User: The target is a DDE-type integrase/transposase/recombinase from Paenibacillaceae, possibly just one domain, and the design is a 76-residue minibinder.

Target sequence: MTAHQAKVSDGRVTDNLLKRDFTAQEPNQKWVTDVTQYRIGEERIYLSAIKDLCTHEIIAYHISTRNDNALVLETFRKAFEMQKDVTGLIVHSDQGSQYTSHAYHDMLPTVGAQISMSRRAIA

Starting binder: MTLEELEEYARSFKSDSPEFQELVERIIESAKNYPPEKRKKFLKRIFKEMGEKLGSSNPEVKAMIESMLELVDELR

Predicted complex (target, then binder):
């Protein structure tokens, strides 16, 4: 199981399609996304956010007390409900486990989006 | 009130949760990329959601959220 899961996780890692070019000429060309943890007293809160690199607006966000796949999936569900024409979109993230999941890699291609990941996720 | 003044207020708020303060400052900075007419709605929505998610478990966080919401109503 462990070796198989490691290969599946490595198989969910994609190339960096942005290659240091974090600019976009039109909306819905390039989005960046991340999950940030904040410790607030004894609680933890996680913010998943998606930012358009052309408009610099937050396309969608989701706040949860759990850092799981559902956090990211709900963020993108919201984004694609609001942004219907995203064919050719590149979504860039680190290699966090939520972004290497089967569900994430199944969802984005169904709307014509491509997944891009930084090398050796620093965030 | 401007976004810059709101950001300055958020920076000056003394709390035991510097990570929450950082989150609030990040949210305000993100609003600068919105057209002025959309900033108030974005900020009110996200601060209200933060208040709902955090409940009443942290009085300092609640006080800051309430202050943010009052100031956002005066945003231009």
């Amino acid at each position: 199981m462990t070796a198989h899961q490691a290969k599946v996780s490595d198989g969910r890692v994609t190339d960096n399609l942005l290659k240091r070019d974090f600019t976009a000429q039109e909306p819905n060309q390039k989005w960046v996304t991340d999950v940030t943890q904040y410790r607030i007293g004894e609680e933890r809160i996680y913010l998943s956010a998606i930012k358009d690199l052309c408009t610099h607006e937050i396309i969608a966000y989701h706040i949860s007390t759990r850092n799981d796949n559902a956090l990211v999936l709900e963020t993108f569900r919201k984004a694609f409900e609001m942004q219907k024409d995203v064919t050719g979109l590149i979504v860039h993230s680190d290699q966090g486990s939520q972004y290497t999941s089967h569900a994430y890699h199944d969802m984005l291609p169904t709307v014509g989006a491509q997944i891009s990941m930084s090398r050796r996720a620093i965030a | 009130m401007t976004l810059e003044e709101l950001e300055e207020y958020a920076r000056s708020f003394k709390s035991d949760s510097p990570e929450f303060q950082e989150l609030v400052e990040r949210i305000i900075e993100s609003a600068k990329n919105y057209p002025p007419e959309k900033r108030k709605k974005f900020l009110k929505r996200i601060f209200k959601e933060m208040g709902e998610k955090l409940g009443s478990s942290n009085p300092e966080v609640k006080a800051m959220i309430e202050s943010m919401l009052e100031l956002v109503d005066e945003l231009r």

Where is the site?

Reply: It covers strands and loops within target residues 34 to 63, mixing hydrophobic and charged side chains. All structures and binding outcomes here are computed, not measured. Each round compares one binder substitution with the incumbent, the best design so far. That is initially the starting binder, which has no reliable predicted pose.

User: Is F20D, in helix 2, predicted to bind more strongly than the incumbent?

Reply: No, more weakly. An aromatic ring gives way to a small acid, but neither version docks convincingly, so contacts cannot explain the loss.

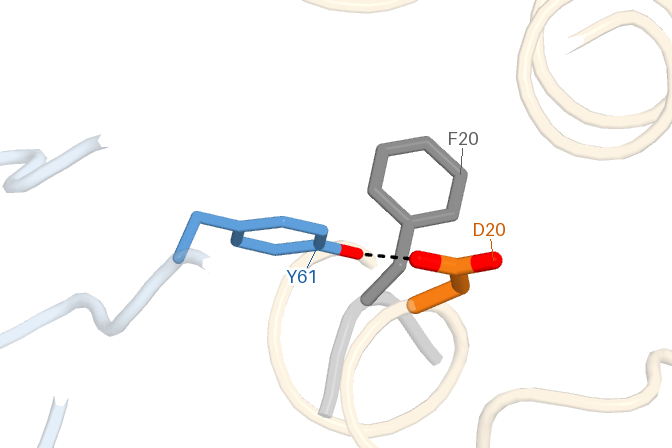
F20D near target Tyr61, with the old binder overlaid on the new pose, the old side chain gray, the new one orange and target residues blue. In every panel, a dashed line is a polar contact in that particular model; only those that persist from model to model count as bonds in the text.

User: What's L54Y, in helix 3, likely to do to binding?

Reply: Likely diminish it. Tyrosine is bulkier and more polar than leucine, though without a dependable pose for either, the cause stays open.

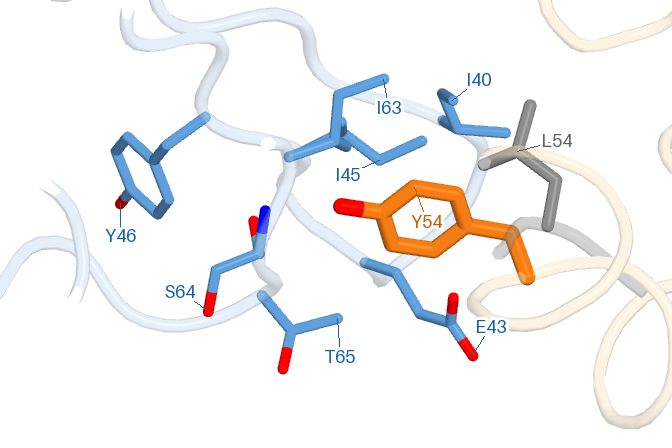
L54Y with nearby target residues, including Ile40, Glu43, Ile45 and Ile63.

User: Should F20Y be considered a downgrade?

Reply: Yes, a predicted downgrade. It only adds a hydroxyl to the ring, and the pose remains too uncertain to say why that hurts.

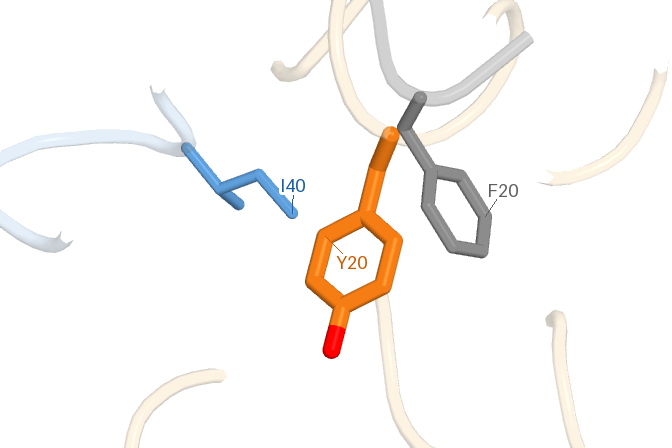
F20Y beside target Ile40.

User: Is E19D, in helix 2, expected to be a stronger binder?

Reply: Yes, stronger in the prediction, and it becomes the incumbent. A credible pose now appears, with Asp19 resting against target Tyr38 and Arg39 and hydrogen bonding to the Arg39 backbone. The shorter acid may hold its charge at a better distance for that bond.

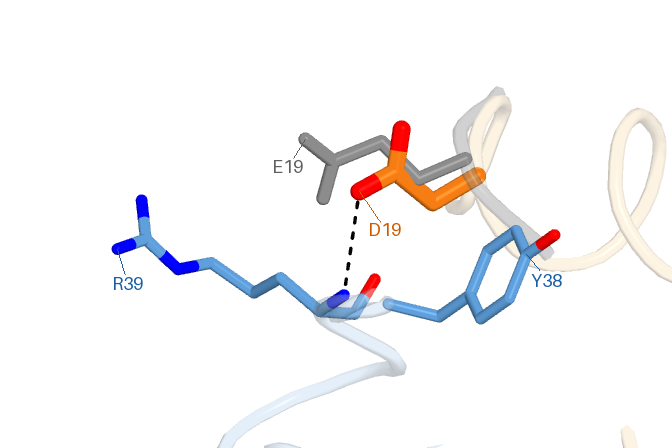
E19D with target Tyr38 and Arg39.

User: What's K38E, in helix 3, likely to do?

Reply: Likely diminish binding sharply. Binder Lys38 forms a salt bridge with target Glu57, while the variant has no reliable pose. Reversing the charge probably turns attraction into repulsion.

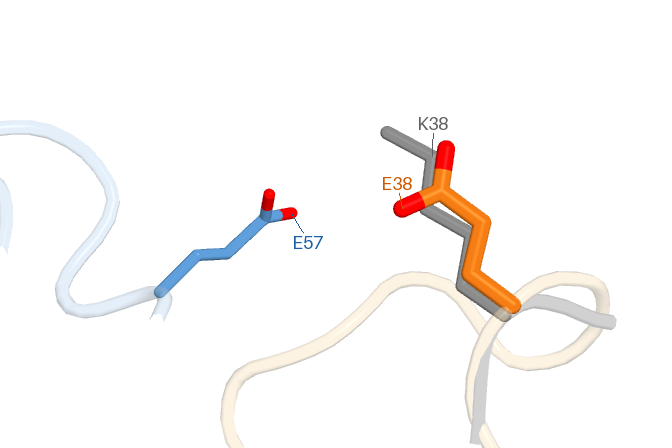
K38E, overlaid on the earlier design's pose, with target Glu57.

User: Would E49L, also in helix 3, count as a downgrade?

Reply: Yes, a large predicted one. Glu49 both lies against target Tyr61 and hydrogen bonds to it. Leucine cannot make that bond, which may be why the docking becomes uncertain.

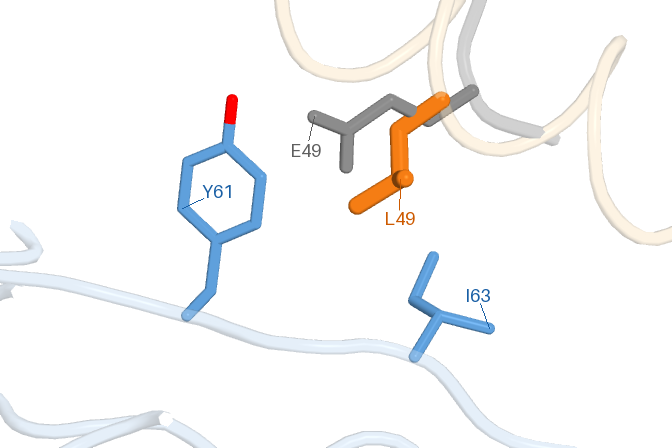
E49L with target Tyr61 and Ile63.

User: Does F20E give stronger predicted binding?

Reply: No, far weaker. The incumbent's Phe20 packs against target Ile40, and glutamate leaves no convincing pose. Since aspartate and tyrosine also fare worse, this spot seems to prefer a wholly nonpolar side chain.

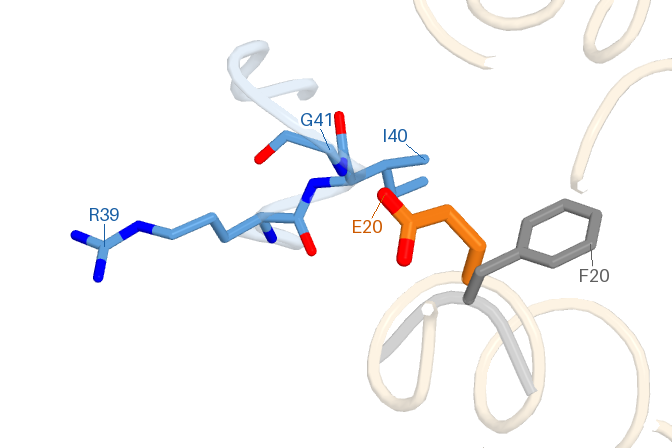
F20E, overlaid on the earlier design's pose, with target Arg39, Ile40 and Gly41.

User: What's the likely effect of R26P, in helix 2?

Reply: Likely much weaker binding. Arg26 hydrogen bonds to target Tyr38, and with proline the model cannot place the binder reliably. Proline has no donor for that bond and may also distort the helix.

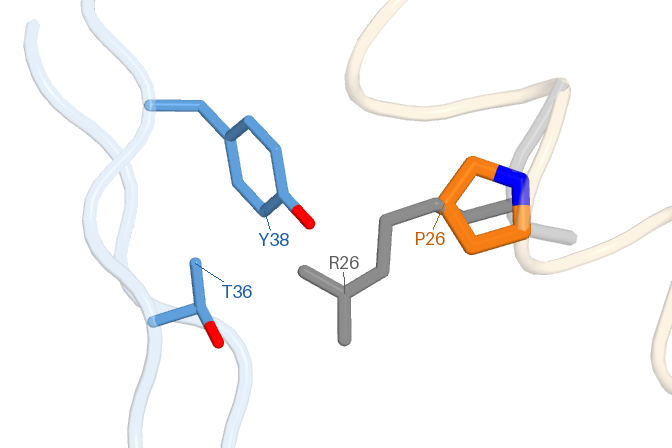
R26P, overlaid on the earlier design's pose, with target Thr36 and Tyr38.

User: Is R26K a downgrade?

Reply: Yes, a predicted downgrade, though a smaller one. Lysine keeps the charge but only grazes target Thr36 and Tyr38, losing the hydrogen bond. Binder Ser17 also loses its bond to the target's Arg39 backbone. Both substitutions suggest that arginine's reach and multiple donors matter.

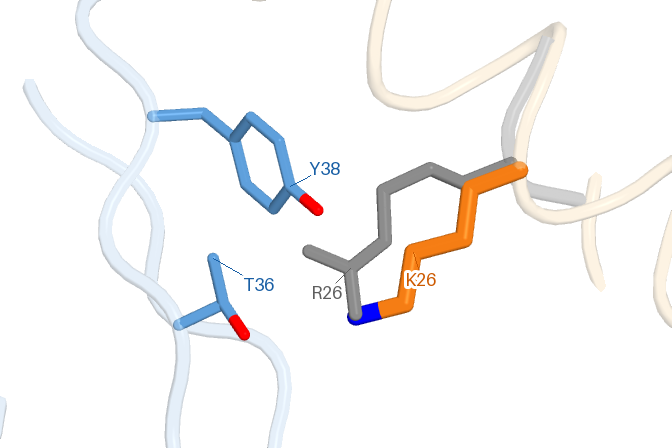
R26K with target Thr36 and Tyr38.

User: Is Y34F, in a binder loop, predicted to bind more strongly?

Reply: Yes, much more strongly, and it joins E19D in the incumbent. Tyr34 lies against target Glu57 and hydrogen bonds to the Ile58 backbone, whereas Phe34 packs against both residues. That bond disappears, as does one from binder Lys53 to the target's Ile63 backbone. Shedding the hydroxyl may let the ring settle more snugly, outweighing those losses.

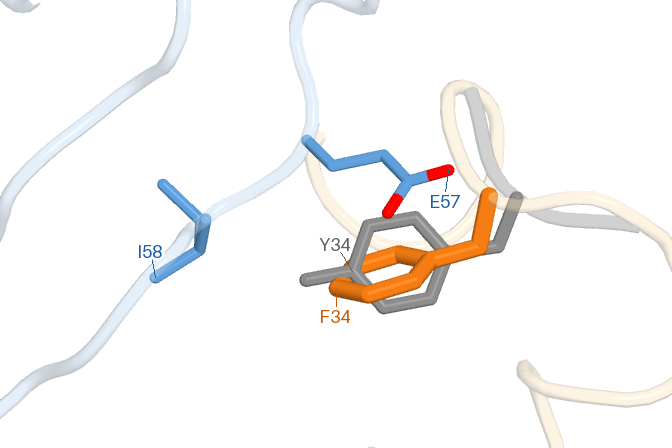
Y34F with target Glu57 and Ile58.

User: What's K53R, in helix 3, likely to do?

Reply: Likely diminish binding greatly. Lys53 rests on target Ile63, but arginine yields no trustworthy pose. The charge is unchanged, so the broader tip may be a poor fit.

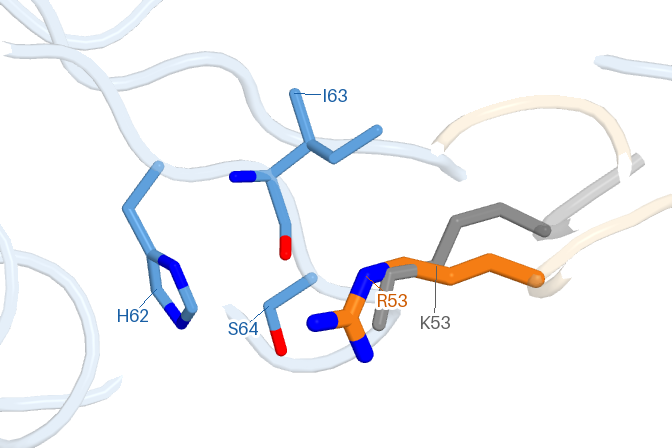
K53R with target His62, Ile63 and Ser64.

User: Should V61G, in helix 4, be considered a downgrade?

Reply: Yes, a large predicted downgrade. Binder Val61 just brushes target Ile40, and glycine makes no lasting contact. Binder Ser17 switches its hydrogen bond from the target's Arg39 backbone to Gly41, and binder Asn58 gains one to the Ile40 backbone. These shifts hardly explain the drop, but glycine may loosen the helix.

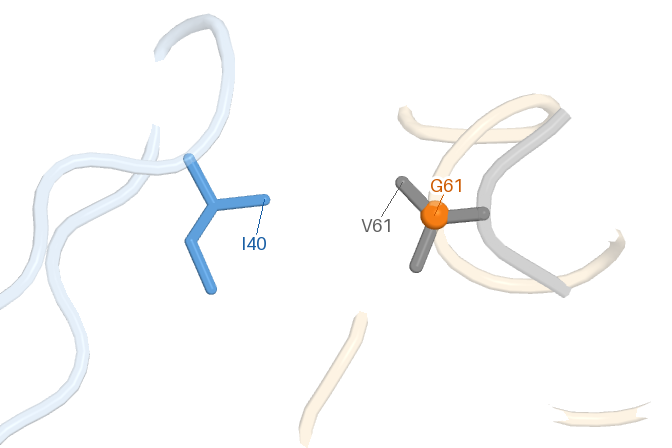
V61G beside target Ile40.

User: Is I46T, in helix 3, expected to be stronger?

Reply: No, the prediction is far weaker. Ile46 packs against target Tyr61, and threonine leaves the docking unresolved. A smaller, polar side chain presumably covers that ring poorly.

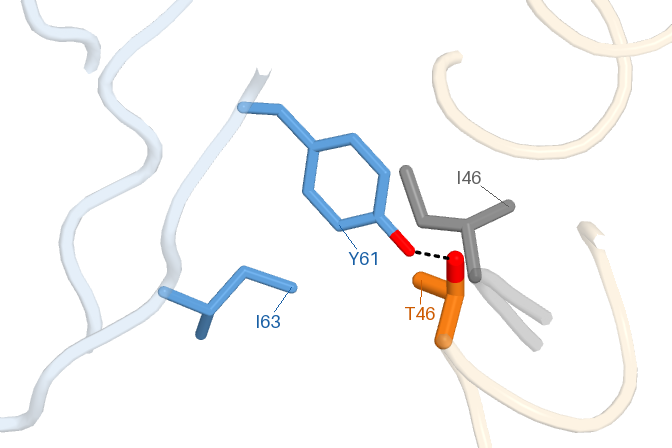
I46T with target Tyr61 and Ile63.

User: What's S17L, in a loop, likely to do?

Reply: Likely diminish binding substantially. Both residues touch target Ile40, but only serine hydrogen bonds to the Arg39 backbone. Leucine may be too bulky for this close approach, besides lacking a hydroxyl.

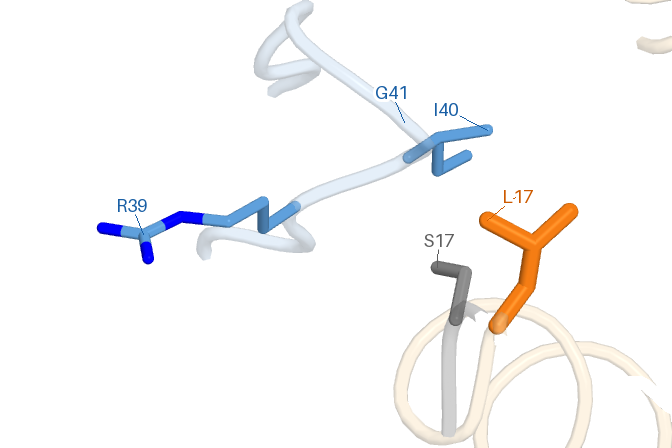
S17L with target Arg39, Ile40 and Gly41.

User: Would K38P be a downgrade?

Reply: Yes, a steep predicted one. The incumbent has the salt bridge to target Glu57, and the variant has no dependable pose. Proline may disturb helix 3, but the similar result with glutamate points to the lost positive charge.

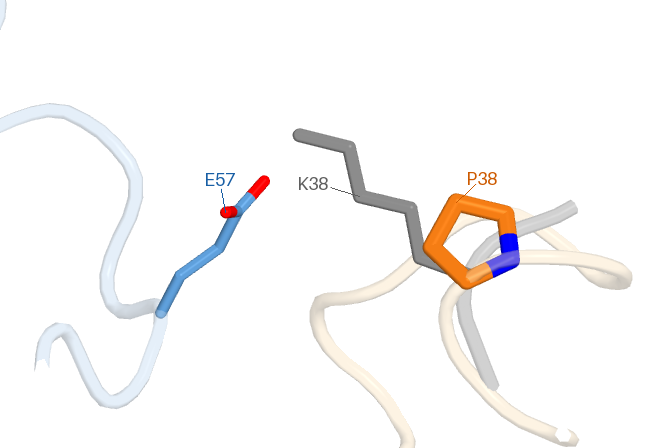
K38P, overlaid on the earlier design's pose, with target Glu57.

User: Is M50L, in helix 3, predicted to bind more strongly?

Reply: Yes, more strongly, so the incumbent takes it on. Met50 only skims target Ile63, while Leu50 packs against it. The branched, less flexible side chain probably fits that hydrophobic surface better.

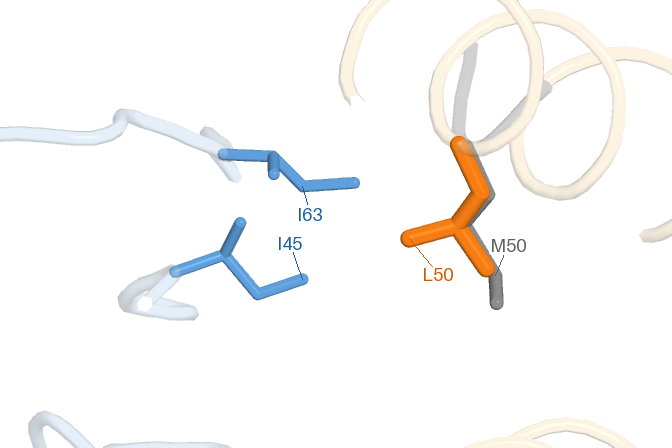
M50L with target Ile45 and Ile63.

User: What's E74K, in helix 4, likely to do?

Reply: Likely next to nothing, and the incumbent stays. Neither residue keeps contact with the target, which is probably why the charge reversal is tolerated.

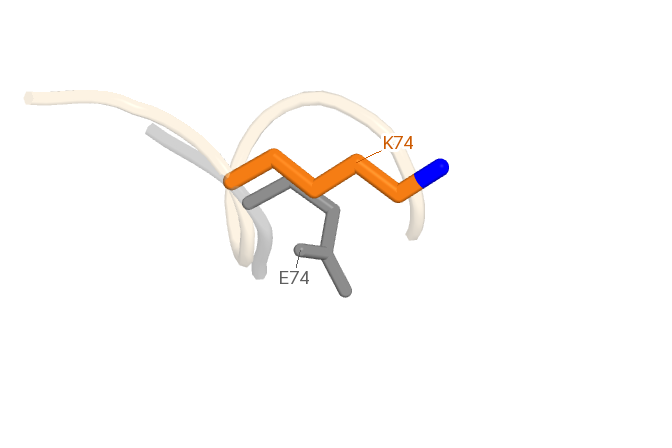
E74K, with no target residue close enough to draw.

User: Which design comes out best overall?

Reply: The one carrying E19D, Y34F and M50L. It has a confidently modelled interface and far better predicted binding than the start.

Final binder: MTLEELEEYARSFKSDSPDFQELVERIIESAKNFPPEKRKKFLKRIFKELGEKLGSSNPEVKAMIESMLELVDELR

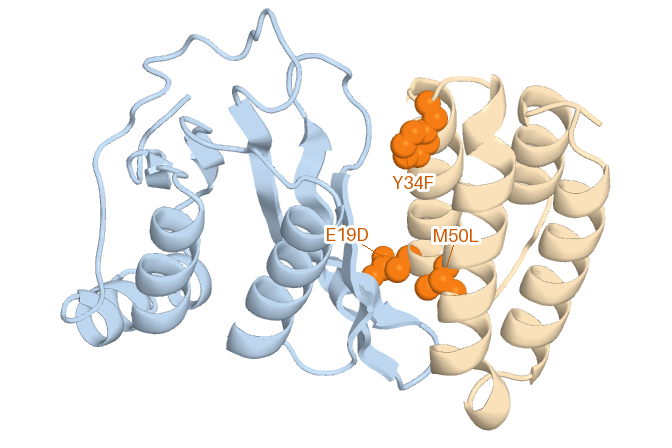
The final complex, with the target pale blue, the binder pale orange and the side chains that differ from the start as orange spheres.

User: What does this target want from a binder?

Reply: The predictions favor hydrophobic packing flanked by well-placed polar groups. Around target Tyr38, Arg39 and Ile40, that means a small Ser17, a short acidic Asp19 bonding to the backbone, and a nonpolar Phe20. Binder Arg26 finally hydrogen bonds to target Thr36 and Tyr38 and forms a salt bridge with Asp34.

At target Glu57 and Ile58, they favor the plain ring of binder Phe34 and the positive charge of Lys38. Target Tyr61 suits hydrophobic Ile46 with hydrogen-bonding Glu49, and target Ile63 suits branched Leu50 with slender Lys53. Binder Leu54 covers target Ile40 and Ile45.

They disfavor polar replacements at binder positions 20, 46 and 54, leucine at 17 or 49, an acid facing target Glu57, proline at 26 or 38, and glycine at 61. Even swapping lysine and arginine at 26 or 53 weakens predicted binding, so shape appears to count alongside charge.